Biochemist: The target is a bacterial response regulatory domain-containing protein.

Target sequence: MNVLIVDDALVIRKNLTKFFNNLGHKVLSEAKNGAEAVVLCKTINEKIDLITMDITMPEMDGIEATKLIKEILPDVNIIMITSHGQEELVSESLKVGAKNFVLKPITEEKLEHVIGTLYKEYAKEEDEELIDEA

Starting minibinder: LREELRDELRRRLRAFREKLKEGGEDEEDEEELRQRLVSIAVKTIEDFIRKNGSSSSDDRELFVELLDIAADVIQEELAEFRRRR

Modelled complex:
Amino acid sequence: MNVLIVDDALVIRKNLTKFFNNLGHKVLSEAKNGAEAVVLCKTINEKIDLITMDITMPEMDGIEATKLIKEILPDVNIIMITSHGQEELVSESLKVGAKNFVLKPITEEKLEHVIGTLYKEYAKEEDEELIDEA
Amino acid sequence: LREELRDELRRRLRAFREKLKEGGEDEEDEEELRQRLVSIAVKTIEDFIRKNGSSSSDDRELFVELLDIAADVIQEELAEFRRRR
Repeated sequence: MNVLIVDDALVIRKNLTKFFNNLGHKVLSEAKNGAEAVVLCKTINEKIDLITMDITMPEMDGIEATKLIKEILPDVNIIMITSHGQEELVSESLKVGAKNFVLKPITEEKLEHVIGTLYKEYAKEEDEELIDEA
Repeated sequence: LREELRDELRRRLRAFREKLKEGGEDEEDEEELRQRLVSIAVKTIEDFIRKNGSSSSDDRELFVELLDIAADVIQEELAEFRRRR
């Protein structure tokens, strides 16, 4: 998968890059805030498959960025990176199009699990999209 | 005001590219250049709104609109980068 990492903390971005590379994914770019993420989504020529989005950032928060990015890239999977006590923000982000979340501290195992869950939902969605209303 | 920002963005992004060329730094691949241009453009917009803003809600909507302008200008600069390589 081609990945965009959005987090204002360099150490977190470096850790996520290492984890994604170890899992066999390519990190296309990084953004340190939501505004940069939106502009990157508007300008990157390669397909972005997955975005990790820190839920709270200065200037443009992760919920607003998620909403704008889903308008630009309707098919992208966005996973929120959250902390304890952010349950209302997580709920709001899922309503605007985020796919799932990962609770800090972030580990390679947590990322592998959430990515595996995305594949599970994808297979389930294929079966359920044959819903017959008649 | 939008045209003033567009012209300022062009000036700043072109000045950055000229400075990079004068410094003798490696020509970066397009993705690295994009990331740096995006950082400069977002900072330019933030500075512009801080100087000209009046209220936080109106400034927020303006900020989002200006992101589209930034994307257009960055695409122009990346196209120029590709032609000069």

Structural biologist: The structures are computed, not measured, so every effect on binding is a prediction.

Biochemist: What happens with the binder edits R34I, Q35Y, I74L and R82L?

Structural biologist: Originally, R34 lies against target L40, T43 and I44 and hydrogen-bonds to the T43 backbone. Q35 bonds to target E30's backbone, I74 touches target T43, and R82 grazes target N45. This candidate ranks far lower. Y35 rests against target E30 and K32, but I34 and L74 make only faint contact, and L82 none. The lost packing and backbone bonds probably contribute together.

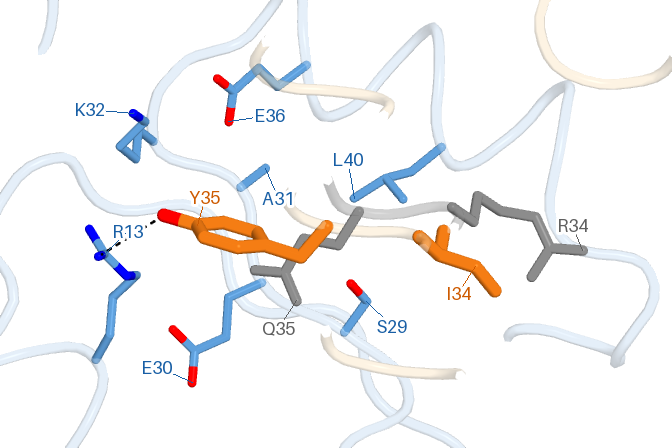
Q35Y and R34I near target E30, K32 and L40, with old side chains gray, new ones orange and target residues blue. Each close-up shows one of several predicted models, with close polar atoms joined by dashes; the text follows the consensus of the predictions, so the two can differ.

Biochemist: What about R34A with R82Q?

Structural biologist: R34 covers target L40, T43 and I44, while R82 just reaches target N45. The calculation disfavors the pair. Neither replacement keeps a steady contact, suggesting that R34's reach helps in this starting design.

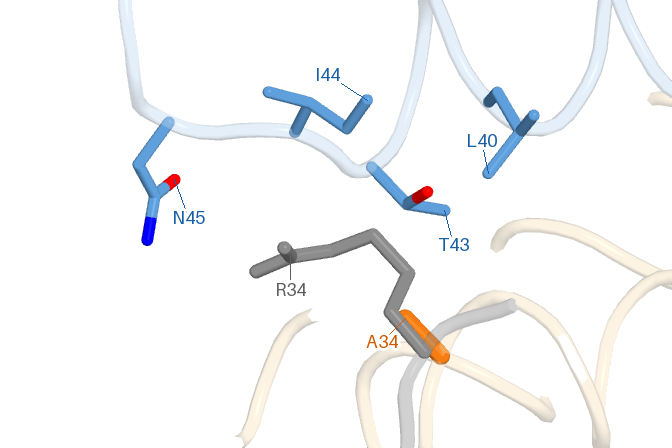
R34A beside target L40, T43 and I44.

Biochemist: And S39K with A71Q?

Structural biologist: S39 hydrogen-bonds to target E36, and A71 sits against target K42. The candidate ranks much lower and has no reliable bound arrangement. Glutamine might crowd alanine's spot, but there are no trustworthy contacts to check.

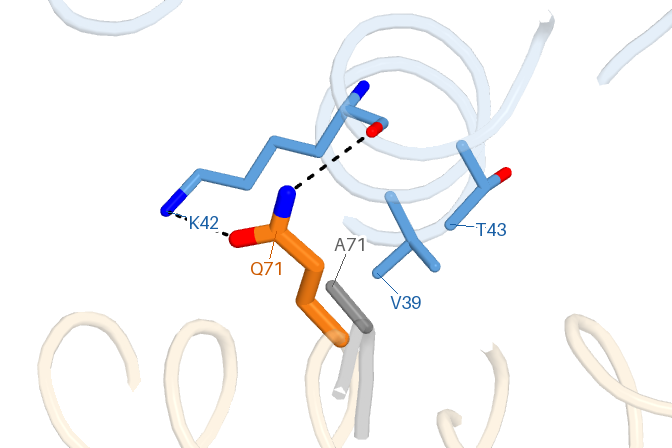
A71Q with target V39, K42 and T43.

Biochemist: How do E31N and E46V fare?

Structural biologist: Both glutamates face their own charge: binder E31 is near target E46, and binder E46 near target E59. This candidate ranks higher and becomes the baseline. N31 hydrogen-bonds to target E46, and V46 packs against target E59, which also gains a salt bridge from binder R50. Binder Q35 settles against target E30. Relief of charge repulsion is the likely reason, though neither edit is isolated.

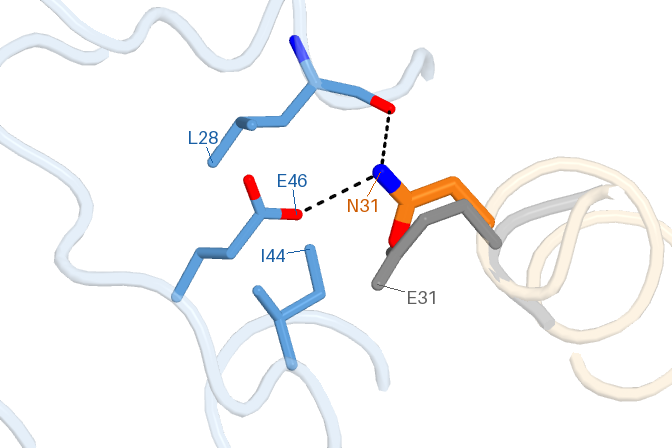
E31N near target L28, I44 and E46.

Biochemist: What do K21R and S39R do on that baseline?

Structural biologist: K21 has no steady partner, and S39 now hydrogen-bonds to target K32. The ranking is essentially unchanged, so the baseline stays. R21 remains unengaged. R39 lies along target K32 and E36, forming a salt bridge with the latter, but the positive charges of target R13 and K32 may cancel the benefit.

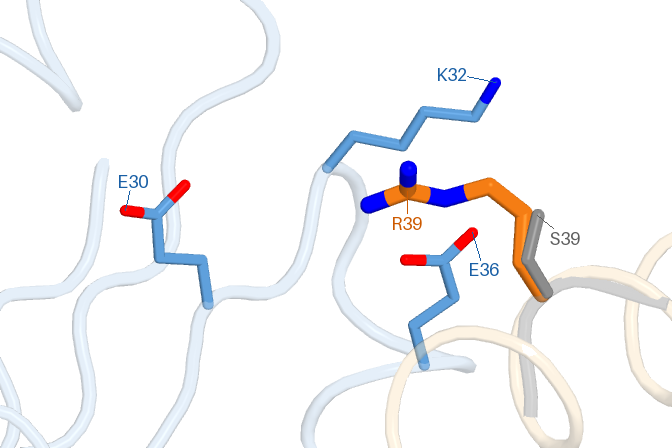
S39R alongside target E30, K32 and E36.

Biochemist: What about E30W, Q35N, F63H and A71E?

Structural biologist: Binder E30 grazes target N45, Q35 bonds to target S29 and E30, F63 covers target A35, E59 and M60, and A71 meets target K42. The calculation strongly disfavors this set and cannot place the binder with confidence. Making positions 63 and 71 more polar could disrupt packing, but the cause is unresolved.

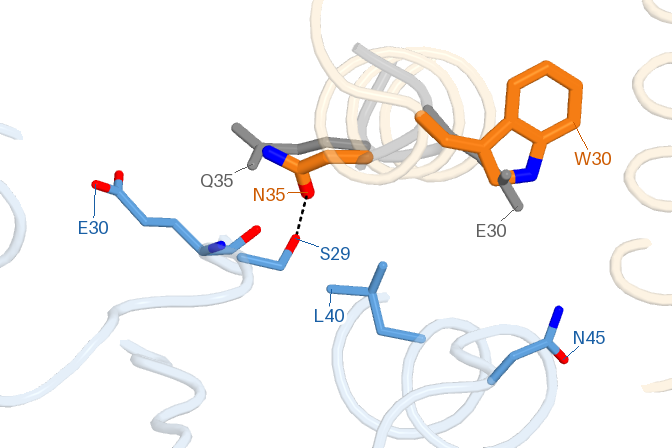
Q35N and E30W near target S29, E30 and N45.

Biochemist: And E30R with R82H?

Structural biologist: Both original residues only brush target N45. The candidate ranks about level with the baseline. Neither replacement holds a contact, so those glancing touches appear dispensable.

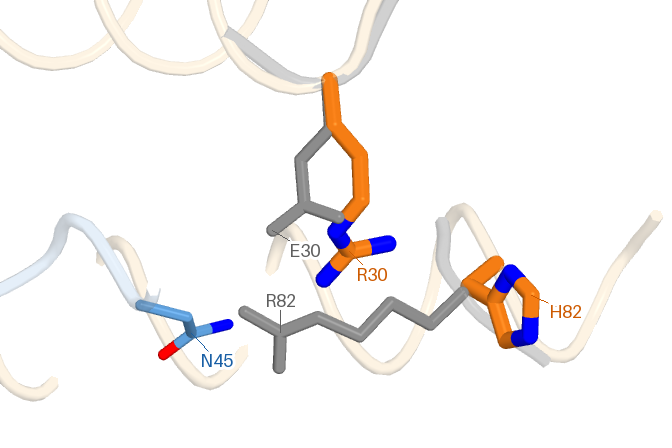
E30R and R82H with target N45.

Biochemist: How about R34E, Q35R, R50W and D68S?

Structural biologist: R34 covers the patch around target T43, and Q35 bonds to target S29 and E30. R50 and D68 form salt bridges with target E59 and K42, respectively. The result ranks far lower. E34 still touches target L40 and bonds to target T43 and I44, but R35 packs without hydrogen bonds. Both salt bridges vanish, as does binder N31's bond. These losses plausibly add up.

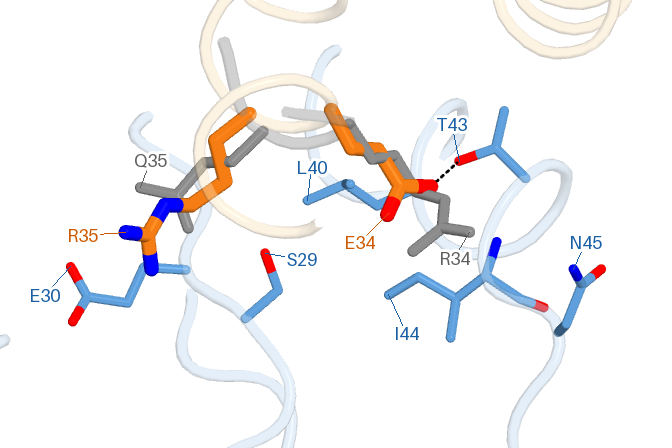
R34E and Q35R facing target S29, E30, L40 and T43.

Biochemist: What comes of R50E and R82A?

Structural biologist: R50 pairs with target E59, and R82 skims target N45. The ranking hardly moves. Both new residues lack steady contacts, which suggests that this salt bridge contributes little, as is common for solvent-exposed charge pairs.

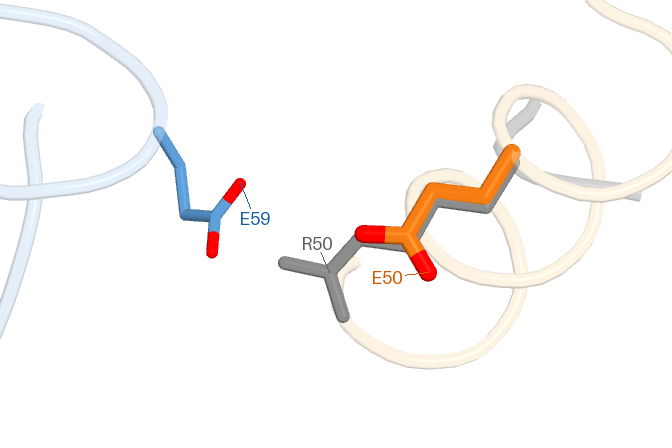
R50E near target E59.

Biochemist: And Q35M with A71D?

Structural biologist: Q35 bonds to target S29 and the E30 backbone, while A71 rests on target K42. This pair is strongly disfavored by the calculation. M35 scarcely reaches glutamine's partners, and D71 presses against target K42 and T43. Binder V46, L67 and Q75 lose packing while binder V42 and F63 gain some, so the helices may sit less comfortably.

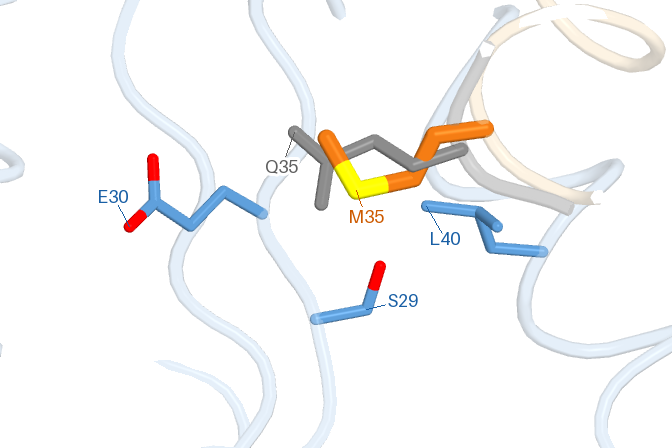
Q35M beside target S29, E30 and L40.

Biochemist: What about Q35N with V38W?

Structural biologist: Q35 engages the target strand at S29 and E30, and V38 nestles among target E36, V39 and L40. The candidate ranks much lower, with no dependable model of the complex. Tryptophan may be too bulky for valine's site, although the shorter N35 could also contribute.

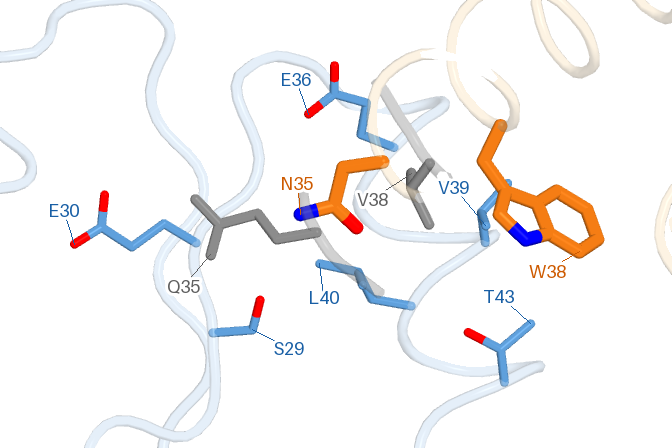
V38W and Q35N near target S29, E30, E36, V39 and L40.

Biochemist: How does R34A fare alongside D59N?

Structural biologist: R34 spans target L40, T43 and I44, while D59, in a binder loop, has no steady partner. This ranks about the same as the baseline, which stays. A34 only grazes target L40, N59 remains free, and binder Q35 loses its strand contacts, while binder Q75 gains a bond to target K42's backbone. The contacts don't clearly explain why R34A is tolerated here, unlike in the earlier candidate.

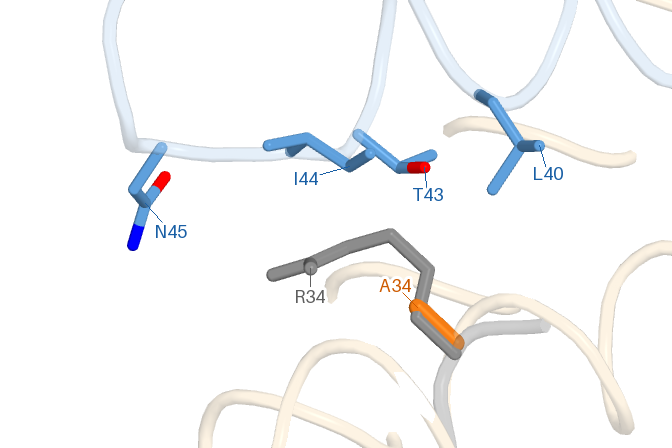
R34A with target L40, T43, I44 and N45.

Biochemist: What happens with S39R, I49M, R60M and Q75R?

Structural biologist: S39 bonds to target K32, I49 has no steady contact, and Q75 touches target T43. R60 bonds to target E59's backbone and pairs with target E64. The calculation favors this candidate, and it becomes the baseline. R39 forms a salt bridge with target E36, still near positive neighbors, and M49 stays unengaged. Binder M60 packs against target E64, R75 bonds to target K42's backbone, and binder S56 gains hydrogen bonds to target E59. Since S39R makes no clear difference alongside K21R, the gain may involve positions 60 and 75 or the newly engaged loop.

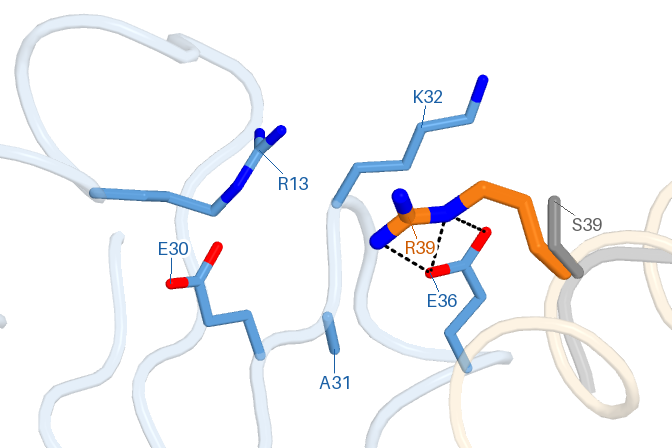
S39R among target R13, K32 and E36.

Biochemist: From there, what about R34Y and Q35A?

Structural biologist: R34 covers target L40, T43 and I44, and Q35 bonds to target S29 and E30. The pair ranks lower. Y34 keeps the bond to target T43's backbone and adds one to target N45, but A35 makes only glancing contact, and binder R39 loses its salt bridge. Those losses may outweigh what tyrosine offers.

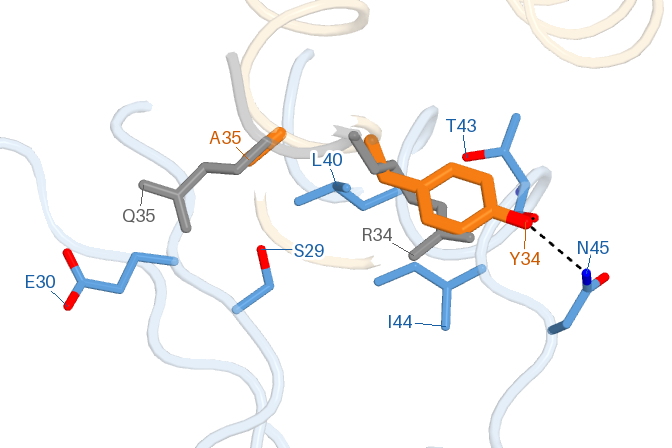
R34Y and Q35A near target S29, E30, T43 and N45.

Biochemist: And E25L with M60F?

Structural biologist: E25 sits in a binder loop without a target partner, and binder M60 touches target E64. There is no real change in rank. L25 stays free, while F60 reaches both target M60 and E64, so extra packing here apparently adds little.

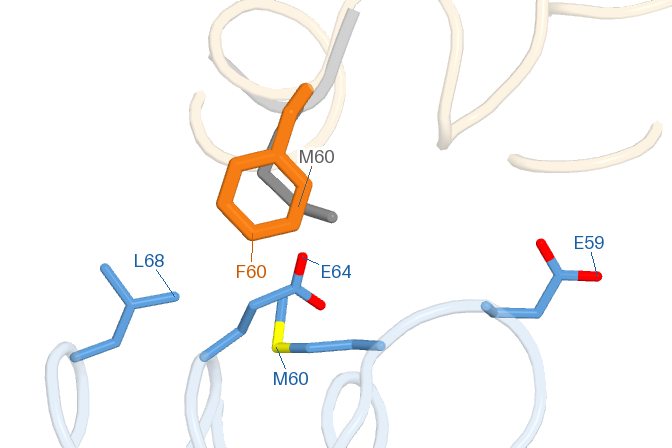
M60F beside target E59, M60, E64 and L68.

Biochemist: What do A41G and L62V do?

Structural biologist: Neither original residue steadily touches the target. The calculation has no clear preference. The replacements make no contact either, and the binder's helices seem to tolerate the smaller residues.

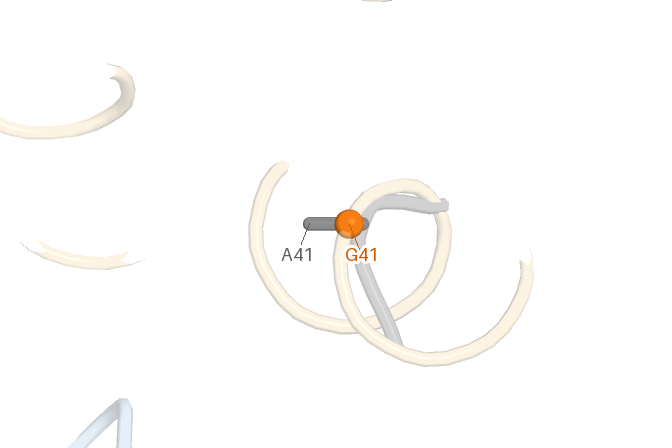
A41G, with no target residue close enough to draw.

Biochemist: How about Q35N, R50Q, M60T and A71E?

Structural biologist: Q35 bonds to target S29 and E30, R50 now lacks a partner, binder M60 meets target E64, and A71 meets target K42. This set is disfavored by the calculation. N35 keeps the hydrogen bonds but loses packing against target E30. Q50 stays free, T60 still touches target E64, and E71 contacts target T43 and forms a salt bridge with target K42. Looser packing at 35 or crowding at 71 may outweigh that new bridge.

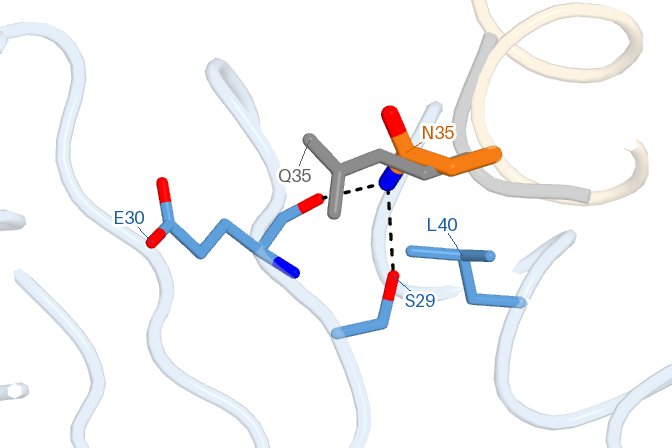
Q35N with target S29, E30 and L40.

Biochemist: And N31Q, Q35F, S56D and F63L?

Structural biologist: N31 bonds to target E46, Q35 to target S29 and E30, and S56 to target E59, while F63 covers target A35, E59 and M60. The candidate ranks lower. Q31 switches to target L28, F35 lies against target E30 without hydrogen bonds, D56 disengages, and L63 retains only target M60. Aspartate is plausibly repelled by target E59, and leucine covers less than the ring, but their effects cannot be separated.

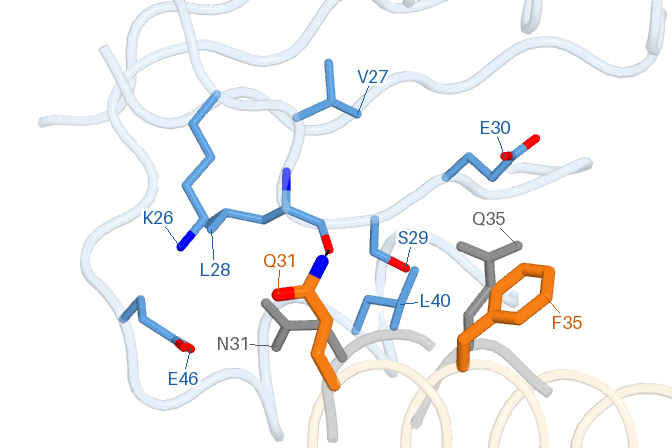
N31Q and Q35F near target L28, S29, E30 and E46.

Biochemist: What about R39L, R50K, D68P and R82F?

Structural biologist: R39 pairs with target E36 and D68 with target K42; R50 is free, and R82 brushes target N45. The calculation disfavors the combination. L39 touches only target K32, P68 hardly reaches target K42, and K50 and F82 lack partners. Losing both salt bridges probably hurts, and proline may distort the binder's third helix.

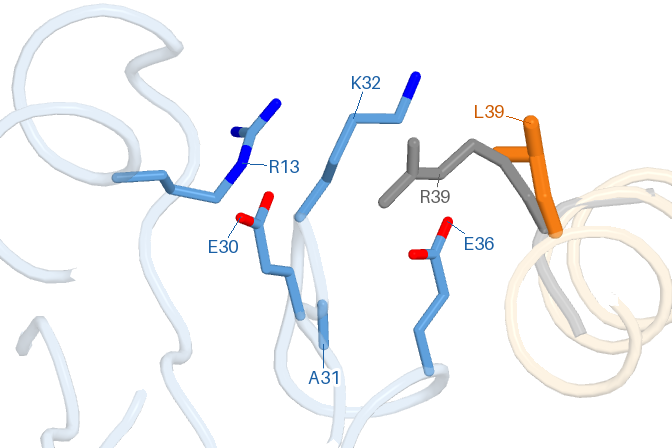
R39L beside target R13, K32 and E36.

Biochemist: Which design ranks highest overall?

Structural biologist: The one carrying E31N, S39R, E46V, I49M, R60M and Q75R. It ranks higher than the start, and its interface is predicted with confidence.

Final sequence: LREELRDELRRRLRAFREKLKEGGEDEEDENELRQRLVRIAVKTIVDFMRKNGSSSSDDMELFVELLDIAADVIREELAEFRRRR

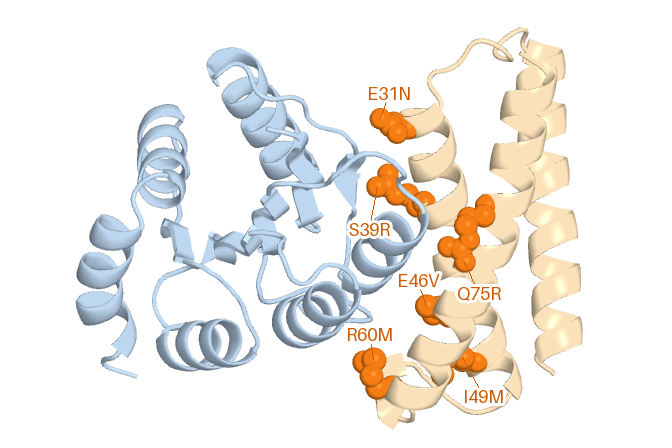
The final complex, with the target pale blue, the binder pale orange and side chains that differ from the start as orange spheres.

Biochemist: So what does this target want from a binder?

Structural biologist: The predictions favor a nonpolar center, with binder V38, V42, F63 and L67 against the target helix from A35 to L40. Binder V64, A71 and I74 extend that packing to target L68, K42 and T43. Compact side chains at 38 and 71 and a nonpolar ring at 63 appear preferable, although the evidence comes from combined edits.

Around that center, they favor neutral binder residues facing target acids: N31 at target E46, and V46 and S56 at target E59. The top design also pairs R39 with target E36 and D68 with target K42, and bonds to the target backbone through R34, Q35 and R75. Every candidate replacing Q35 ranks lower, though always with other edits, while the need for R34 depends on context.

Avoid acids at binder 31, 46 and 56, bulk at 38 or 71, and proline at 68. Binder positions 21, 25, 50 and 82 appear tolerant of change.